Let's begin with an arginine. It sits in a loop near the start of the target chain, and its positive charge invites a negative partner from any binder that lands here. The target is a DUF2378 family protein from Calditrichota, and the sequence shown may be only one of its domains. The binder is a minibinder of 69 residues. Every structure and every binding effect in this talk was computed, not measured, so any of them may be mistaken, and whether any design really binds is unknown.

The target sequence is: MSGIRGIVLLTRFDFIEDHYGHDRLKKFIAELARDEHKDVLGQPIVISKEYSEALLKAIDERILSTFFDGQVQKFKELGEWNARQVVPRYFQVYMDEKNPGGFLSQLARLRGHLIGLGEMHVTAFTPNEYGIRISYGQPYSEPVKLNELGFLEEGCRLCAARNLTTQEVESTDITVEYILRWE
The starting binder sequence is: MESEPWKIFEELKEKIEKLPGEEALDVFNKAADKFFDEDPDDEDKEEFEEIEEEFDKLFLKLLARFIRE

Modelled complex:
């Protein structure tokens, strides 16, 4: 898989609708379709269909300029919000077990079925200290990095990772590595 | 008689029911990619859209199953 499943793109649209309303979402999609990607965006996004990385990049760039006032750090908040929607619905077992490590390990495996952009590797150093390495294989966008980090952190918190800390131990243009630690 | 696209979808459902969660999702993804690469004629578009909805329903079921396993 070299693209991104539609469910991932739809979480971006869900954020826009929730925070700015249905009319702003409709306008956003229409404007993006008019300028570029009109064959794809002229039809509803299909959850199980593969879409291009270029489409995700275009959506994120337009979100940044349209809604975030150029503040790229807000993509971390977008990721945190997505975790609050997704984790209680699909990862409930890890919340019930208070198991952030199990959540991280299963999320990394799930990511490989939804996102063809790189690979996520999870290493348990201790029960409360996990290494996360995302190897994108090509230069990644800051929005994608921050959105994924926000999702990881908030998902861990929802699974009872108290006093979570994150250390970025390495960042290149194609790879990011974190150490997540909690109590 | 079922159309060929519906027959292919029904065969997919039977195949993935017998597989472990991650393996089922791998098989689903390959079949979905092949299906969505089709370019249906105008006369077939409505049927294609109906099958797309069934792919989506199955995908969500498989994701939930994968996460639980």
């Amino acid at each position: 898989m070299s693209g991104i499943r539609g469910i991932v793109l739809l979480t971006r649209f869900d954020f826009i609708e929730d925070h700015y309303g249905h009319d702003r979402l409709k306008k956003f999609i229409a404007e993006l379709a008019r300028d570029e990607h009109k064959d794809v965006l002229g039809q509803p996004i299909v959850i199980s269909k593969e879409y291009s990385e270029a489409l995700l990049k275009a959506i994120d760039e337009r979100i940044l300029s349209t809604f975030f006032d150029g503040q790229v750090q807000k993509f971390k908040e977008l990721g945190e919000w997505n975790a609050r929607q997704v984790v209680p619905r699909y990862f409930q077992v890890y919340m019930d077990e208070k198991n952030p490590g199990g959540f991280l390990s299963q999320l990394a495996r799930l990511r490989g079925h939804l996102i063809g952009l790189g690979e996520m590797h999870v290493t348990a150093f201790t029960p409360n200290e996990y290494g996360i390495r995302i190897s994108y294989g090509q230069p990644y966008s800051e929005p994608v990095k921050l959105n994924e980090l926000g999702f990881l952190e908030e998902g861990c918190r929802l699974c009872a990772a108290r006093n979570l800390t994150t250390q970025e131990v390495e960042s290149t243009d194609i790879t990011v590595e974190y150490i997540l630690r909690w109590e | 008689m079922e159309s060929e696209p519906w027959k292919i979808f029904e065969e997919l459902k039977e195949k993935i029911e017998k597989l472990p969660g991650e393996e089922a999702l791998d098989v689903f993804n390959k079949a979905a990619d092949k299906f969505f690469d089709e370019d249906p004629d105008d006369e077939d578009k409505e049927e294609f859209e109906e099958i797309e909805e069934e792919f989506d329903k199955l995908f969500l079921k498989l994701l939930a199953r994968f996460i639980r396993e």

That arginine is Arg5. In the starting model, Asp33 on the binder's second helix formed a salt bridge with it, despite lying close to the like-charged target Glu50. The same helix placed Glu22, Leu25 and Asp26 near target Arg109 and His113, and Phe28 and Phe36 near the loop around target Ser48. The binder's third helix ran from that loop, at Asp56 and Phe59, to a greasy patch of target Tyr90, Phe91 and Leu110, at Phe66 and Ile67.

The starting design was our first current lead. A mutant replaced it only if predicted to be better; otherwise all its mutations were dropped.

The first mutant carried F28N, F36Q and I67R. It was predicted to strongly destabilize the complex, and the model gave no dependable placement. In the lead, Phe28 touched target Ser48, Phe36 covered Val46, Ser48 and Lys49, and Ile67 on helix 3 lay against Tyr90, Phe91 and Leu110. All three mutations gave up nonpolar side chains. The arginine probably suited its greasy surroundings poorly, but the shared loss can't be divided.

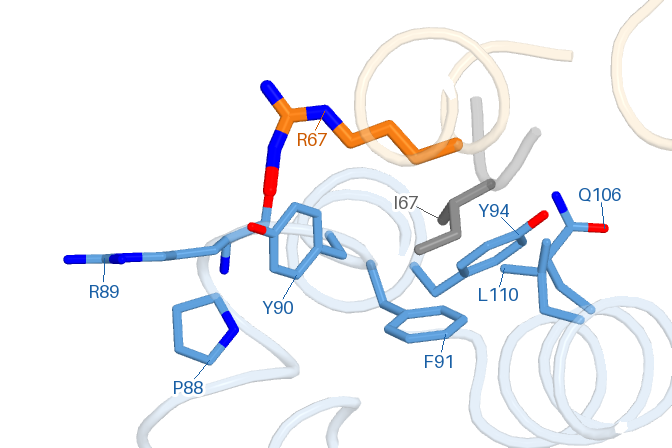
I67R in close-up, with the old binder side chain in gray, the new one in orange, and target residues including Tyr90, Phe91 and Leu110 in blue. Only one of the repeated predictions is pictured each time, with dashes for its possible hydrogen bonds; the text counts only contacts that most of the models share.

Next came F36S, D56Y and F59V. Again the mutant was predicted to destabilize the complex strongly, without a trustworthy pose. Asp56, on helix 3, had hydrogen-bonded to target Ser48 and to the backbone of Ile47 and Ser48. Phe59, nearby, had touched Arg5, Ile47, Ser48 and Leu114. Tyrosine removed the aspartate's charge and added bulk, while serine and valine offered less nonpolar surface than phenylalanine, which may have contributed.

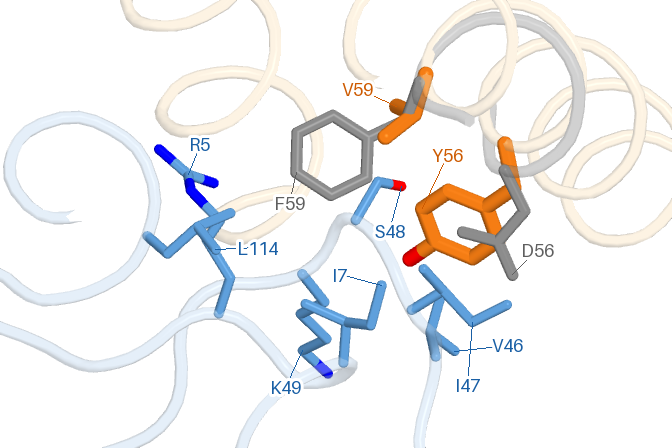
D56Y and F59V laid onto the earlier design's pose, near target Arg5, Ile47, Ser48 and Leu114.

The third mutant combined F55I, D56Y and E69A. The prediction was another strong destabilization, again with no reliable pose. In the lead, Phe55 only grazed target Ser48, and Glu69, in the binder's end loop, only grazed Gln106. Asp56 had the most contacts to lose, so replacing its small charged group with a large aromatic one is a reasonable suspect, though not an isolated one.

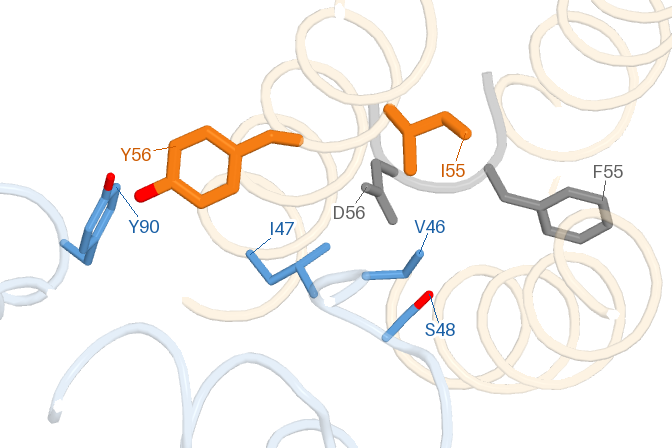
D56Y and F55I beside target Val46, Ile47, Ser48 and Tyr90.

Then we had E22H, D26Q, N29H and F59E. This mutant, too, was predicted to be strongly destabilizing, and its placement could not be trusted. On helix 2, Glu22 had made a salt bridge with target Arg109, Asp26 had hydrogen-bonded to His113, and Asn29 had rested against Arg5. Two negative charges left that helix, and one appeared at 59, where Phe59 had nonpolar neighbors in Ile47 and Leu114. That reshuffling of charge may have hurt.

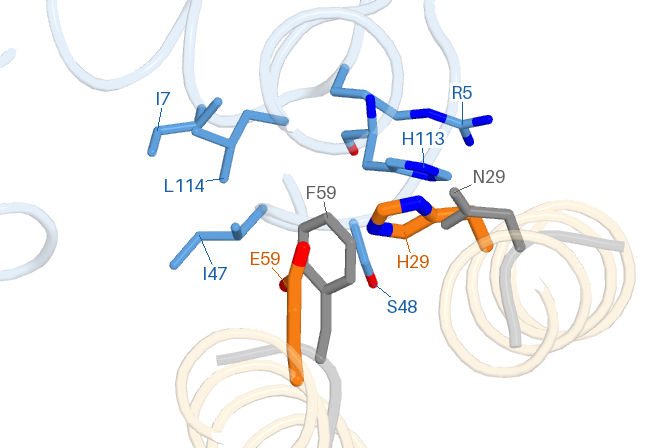
F59E and N29H, with target Arg5, Ile47, Ser48, His113 and Leu114 among the residues shown.

The fifth mutant held E22N, F59I and I67G. It was predicted to destabilize the complex strongly, but this time there was a pose to read. Asn22 kept only faint contact with target Arg109 and His113, Ile59 kept only Ile47, and Gly67 merely brushed Tyr90 and Val93. Asp56 also lost its hydrogen bonds to Ser48. Asn29 gained one to the backbone of His113. The likeliest reason is simple: smaller side chains left less contact.

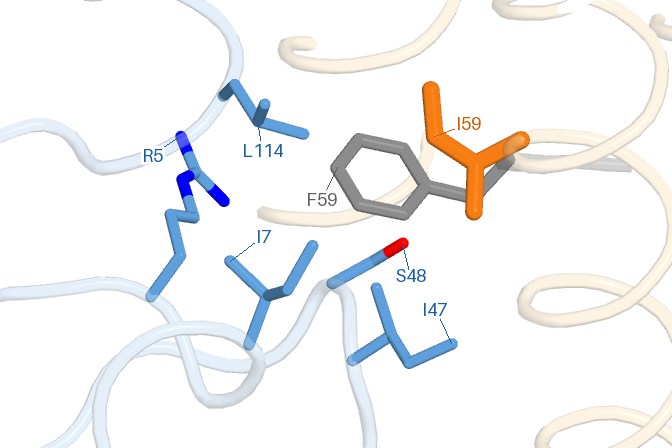
F59I near target Arg5, Ile7, Ile47, Ser48 and Leu114.

L25E, N29I, D56W and L63I followed. The complex was predicted to be strongly destabilized, and no convincing pose emerged. In the lead, Leu25 met target His113 from helix 2, and Leu63 met Leu114 from helix 3. L25E put charge in place of a nonpolar side chain, and D56W did the reverse with far more bulk. Either could have mattered; the mutant doesn't say which.

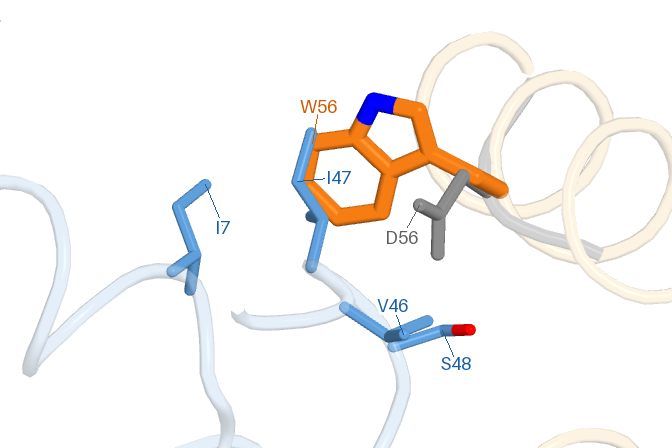
D56W laid onto the earlier design's pose, near target Ile7, Val46, Ile47 and Ser48.

The seventh mutant brought F36H, L63I and E69S. It was predicted to stabilize the complex, so it became the current lead, and all three mutations were carried forward. His36 gave up contact with target Val46 but gained a hydrogen bond to Ser48 and stayed against Lys49. Ile63 kept Leu114 and added Leu110, while Ser69 still only grazed Gln106. Asn29 also gained a hydrogen bond to the backbone of His113. A polar ring probably suits this polar stretch of loop, though the three mutations share the credit.

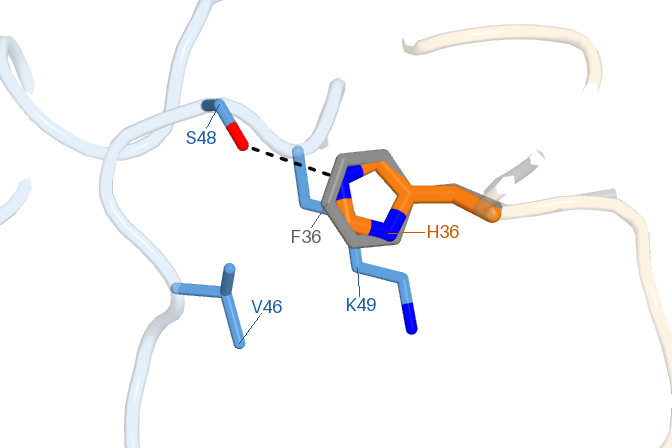
F36H beside target Val46, Ser48 and Lys49.

On this new lead we tried E22K, N29L, I67V and R68A. The predicted effect was neutral, so the lead stayed. Lys22 faced target Arg109 with a like charge, and its salt bridge was gone. Leu29 still touched Arg5 and His113 but lost its hydrogen bond. Val67 kept Phe91 and its backbone hydrogen bond to Gln106. Arg68 had made only a passing contact with Arg89, and Ala68 made none. The contacts alone don't show why the losses cost so little.

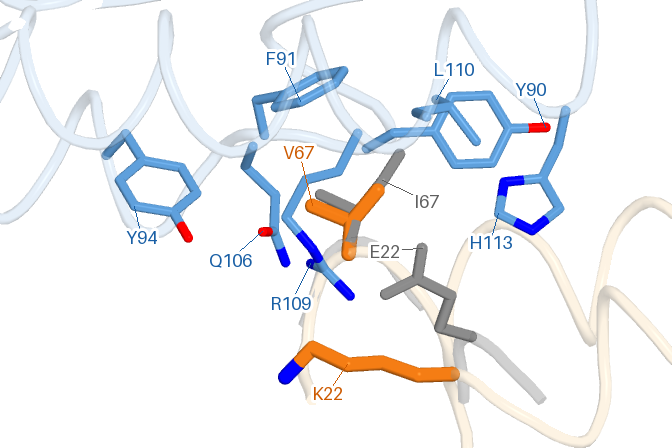
I67V and E22K, with target Tyr90, Phe91, Arg109 and His113 among the residues drawn.

The ninth mutant carried E52D, F59L and L60V, all on helix 3. A strong destabilization was predicted. Asp52 still touched target Val46. Leu59 lost Arg5 but kept Ile47, Ser48 and Leu114. Val60 moved from Ile47 to Tyr90, while Ala64 let go of Tyr90, and His36 lost its hydrogen bond to Ser48. These are modest changes, and they don't fully account for so large a drop.

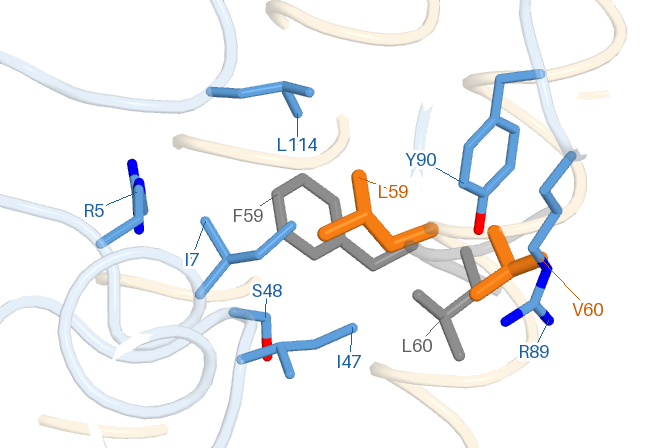
F59L and L60V near target Arg5, Ile47, Ser48, Tyr90 and Leu114.

F28E, F59Y and I67W came next. The complex was predicted to be strongly destabilized, with no placement worth reading. Phe28 had touched target Ser48, Phe59 had spanned Arg5 to Leu114, and Ile67 had rested on Tyr90, Phe91 and Leu110. Glutamate brought charge and tryptophan brought bulk. Either may have been poorly tolerated, but they arrived together.

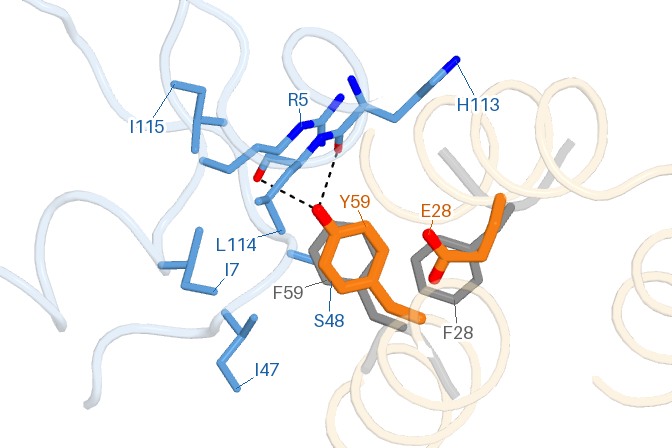
F59Y and F28E, with target Arg5, Ile47, Ser48 and Leu114 among the residues shown.

The eleventh mutant combined D26E, N29E, F66N and R68E. Its predicted effect was neutral, and the lead was kept. Glu26 lost its hydrogen bond to target His113, but Glu29 made one. Asn66, on helix 3, gave up Phe66's contacts with Arg109, Leu110 and His113, kept the backbone hydrogen bond to Gln106, and added another to that residue. New polar contacts may have offset the lost nonpolar ones.

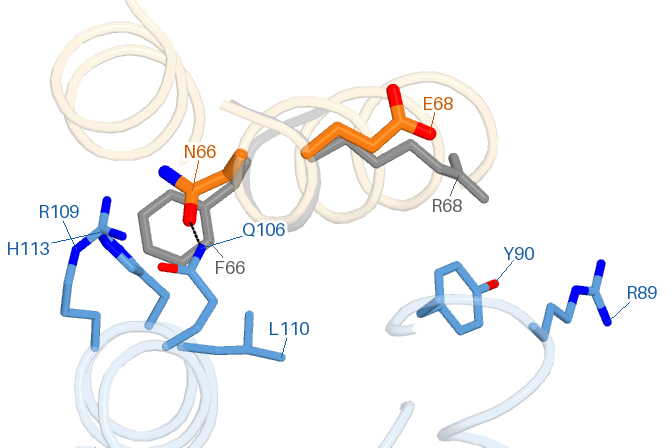
F66N and R68E, near target Arg89, Gln106, Arg109, Leu110 and His113.

E22L, H36Y, F59R and R68E followed. This mutant was predicted to destabilize the complex strongly, and the pose was unreliable. Leu22 could no longer pair with target Arg109, and Tyr36 replaced the histidine that had hydrogen-bonded to Ser48. At 59, a positive charge entered a site that includes target Arg5. Like charges repel, so F59R is a plausible contributor, though not a proven one.

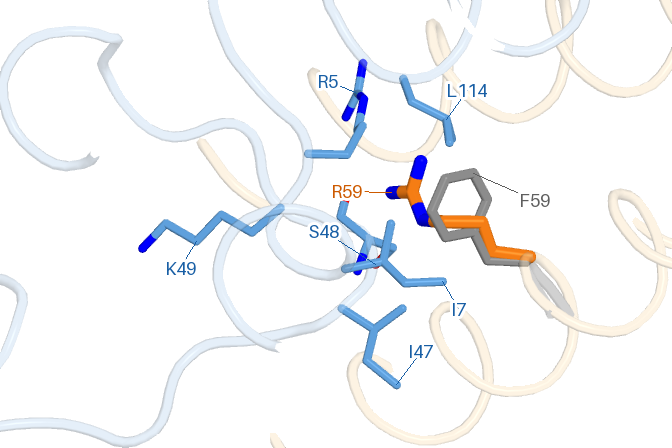
F59R laid onto the earlier design's pose, near target Arg5, Ile47, Ser48, Lys49 and Leu114.

Next were K13A, N29L, E52A and F66V. The prediction was neutral, and the lead held its place. Residue 13, on helix 1, had no steady target contact before or after. Ala52 lost target Val46, and Leu29 lost its hydrogen bond but still touched Arg5 and His113. Val66 kept only the backbone hydrogen bond to Gln106. Even Asp56 lost its hydrogen bonds to Ser48. Small gains by Glu22, His36 and Phe59 may have balanced this.

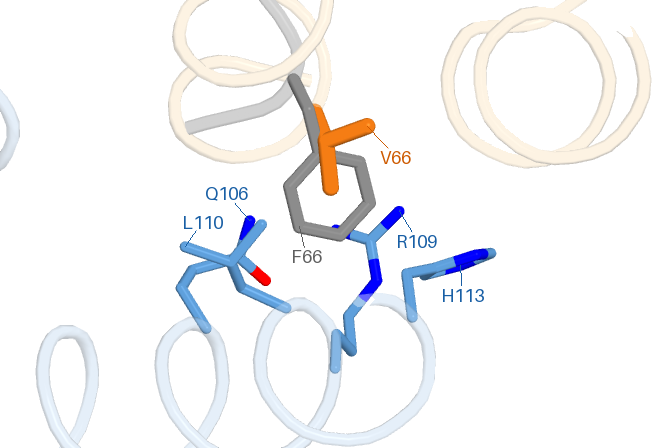
F66V beside target Gln106, Arg109, Leu110 and His113.

The next mutant had E22I, A32G, F55Y and F59L. It was predicted to be strongly destabilizing. Ile22 kept target His113 but lost the salt bridge with Arg109. Gly32 lost a faint contact with Arg5 and Ser48, Tyr55 still only grazed Ser48, and Leu59 retained Ser48 alone. Leu60, Ile63 and Ala64 each lost a contact as well. Reduced nonpolar contact along helix 3 probably contributed.

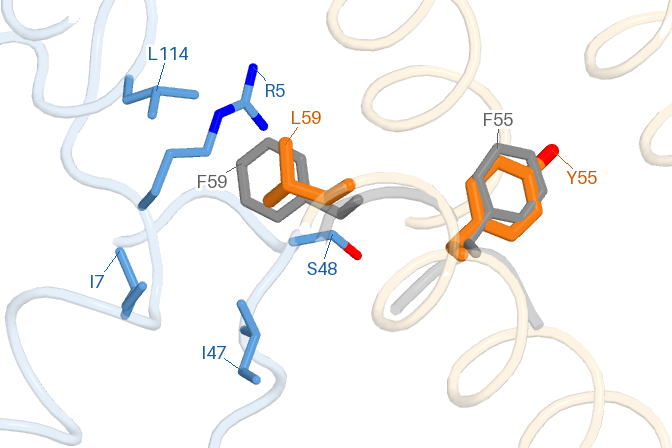
F59L and F55Y near target Arg5, Ile7, Ile47, Ser48 and Leu114.

Then came F28L, A64D and F66D. Here too, a strong destabilization was predicted. Asp66 gained a salt bridge with target Arg109, yet lost Leu110, His113 and the backbone hydrogen bond to Gln106. Leu28 no longer reached Ser48, and Asp64 no longer reached Tyr90. One new salt bridge apparently didn't repay the lost contacts, perhaps because charge sits poorly beside nonpolar surface.

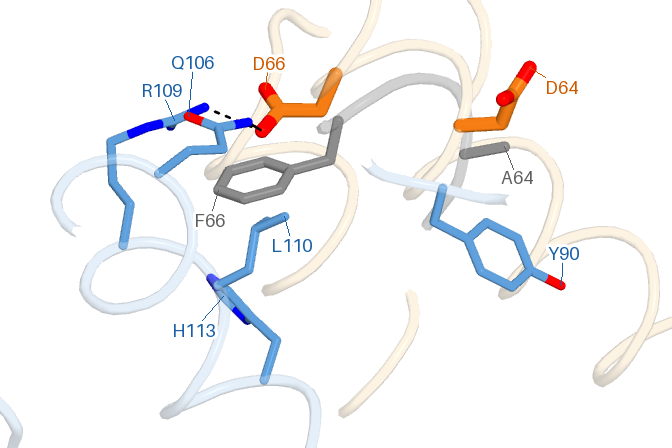
F66D and A64D beside target Tyr90, Gln106, Arg109, Leu110 and His113.

The sixteenth mutant brought L25F, H36Q, I63M and I67Y. The complex was again predicted to be strongly destabilized. Yet Phe25 still touched target His113, Gln36 matched the histidine's contacts with Ser48 and Lys49, and Tyr67 held Tyr90, Phe91 and Leu110 while adding Gln106. Met63 exchanged Leu110 and Leu114 for Ile7 and Tyr90. Asp26 lost its hydrogen bond to His113, but the contacts don't explain a drop this large.

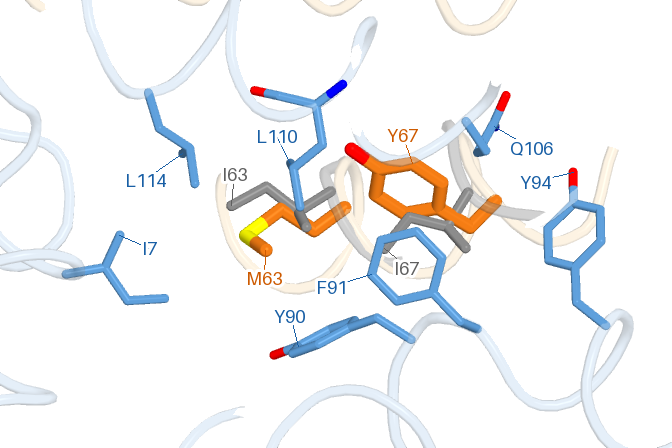
I67Y and I63M, with target Ile7, Tyr90, Phe91, Gln106 and Leu110 among the residues drawn.

After that, L25I, D33E, E52Y and I67Q. This mutant was predicted to destabilize the complex strongly. Glu33 had the same charge as Asp33 but lost the salt bridge with target Arg5, and Glu22 lost its own with Arg109. Gln67 hydrogen-bonded to the backbone of Tyr90 but no longer covered Phe91. Ile25 and Tyr52 kept their old neighbors. Losing both salt bridges is the likeliest reason.

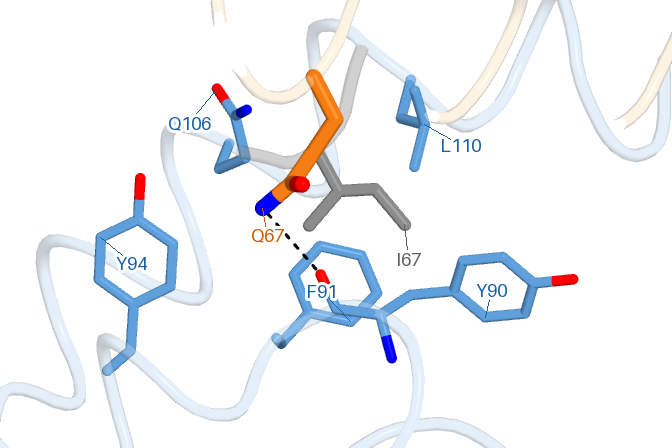
I67Q beside target Tyr90, Phe91, Tyr94, Gln106 and Leu110.

Another mutant combined F59L, F66V, I67A and R68A, all on helix 3. It was predicted to stabilize the complex and became the current lead, with all four mutations retained. Leu59 kept target Ile47 and Ser48. Val66 kept Leu110 and its backbone hydrogen bond to Gln106, and Ala67 kept Tyr90 and Phe91. Ala68 lightly touched Tyr90, Val93 and Tyr94. Glu22 traded its salt bridge with Arg109 for closer packing. Smaller nonpolar side chains apparently sufficed here, but the gain belongs to the set.

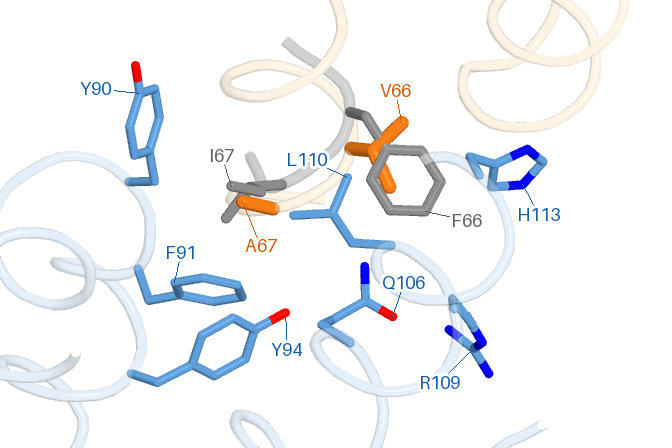
I67A and F66V, with target Tyr90, Phe91, Gln106, Arg109 and Leu110 among the residues shown.

That last lead was the best design overall, predicted to be far better than the start. It carries F36H, F59L, L63I, F66V, I67A, R68A and E69S.

The final binder sequence is: MESEPWKIFEELKEKIEKLPGEEALDVFNKAADKFHDEDPDDEDKEEFEEIEEEFDKLLLKLIARVAAS

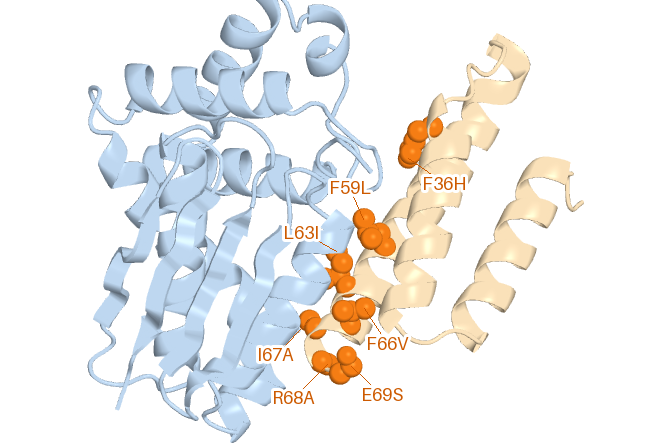
The whole final complex, with the target in pale blue, the binder in pale orange, and side chains that differ from the start as orange spheres.

So what does this target want from a binder? The predictions favor a short acid at 33 to pair with target Arg5; the longer glutamate lost that contact, in mixed company. Asp56 is worth keeping for the Ser48 loop, since every mutant with tyrosine or tryptophan there did badly, though never alone. At 36, histidine is favored; serine, glutamine and tyrosine all appeared in poor mutants.

Along helix 3, the predictions favor modest nonpolar side chains: leucine at 59 and 60, isoleucine at 63, alanine at 64, valine at 66 and alanine at 67. Context matters, because leucine at 59 also appeared in two poor mutants. At 67, valine was neutral, whereas glycine, arginine, glutamine, tyrosine and tryptophan all came with large predicted losses. Asparagine was tolerated at 66, but aspartate came with a large loss despite its salt bridge.

On helix 2, Leu25 and Phe28 are best left alone, as every mutant that changed them fared badly. Position 29 is more forgiving: leucine and glutamate were neutral there. Glu22 remains a sensible match for Arg109, although lysine was tolerated once. Above all, the predictions advise against placing charge on the greasy patch around Tyr90, Phe91 and Leu110, and against giving up the aspartates that meet Arg5 and Ser48.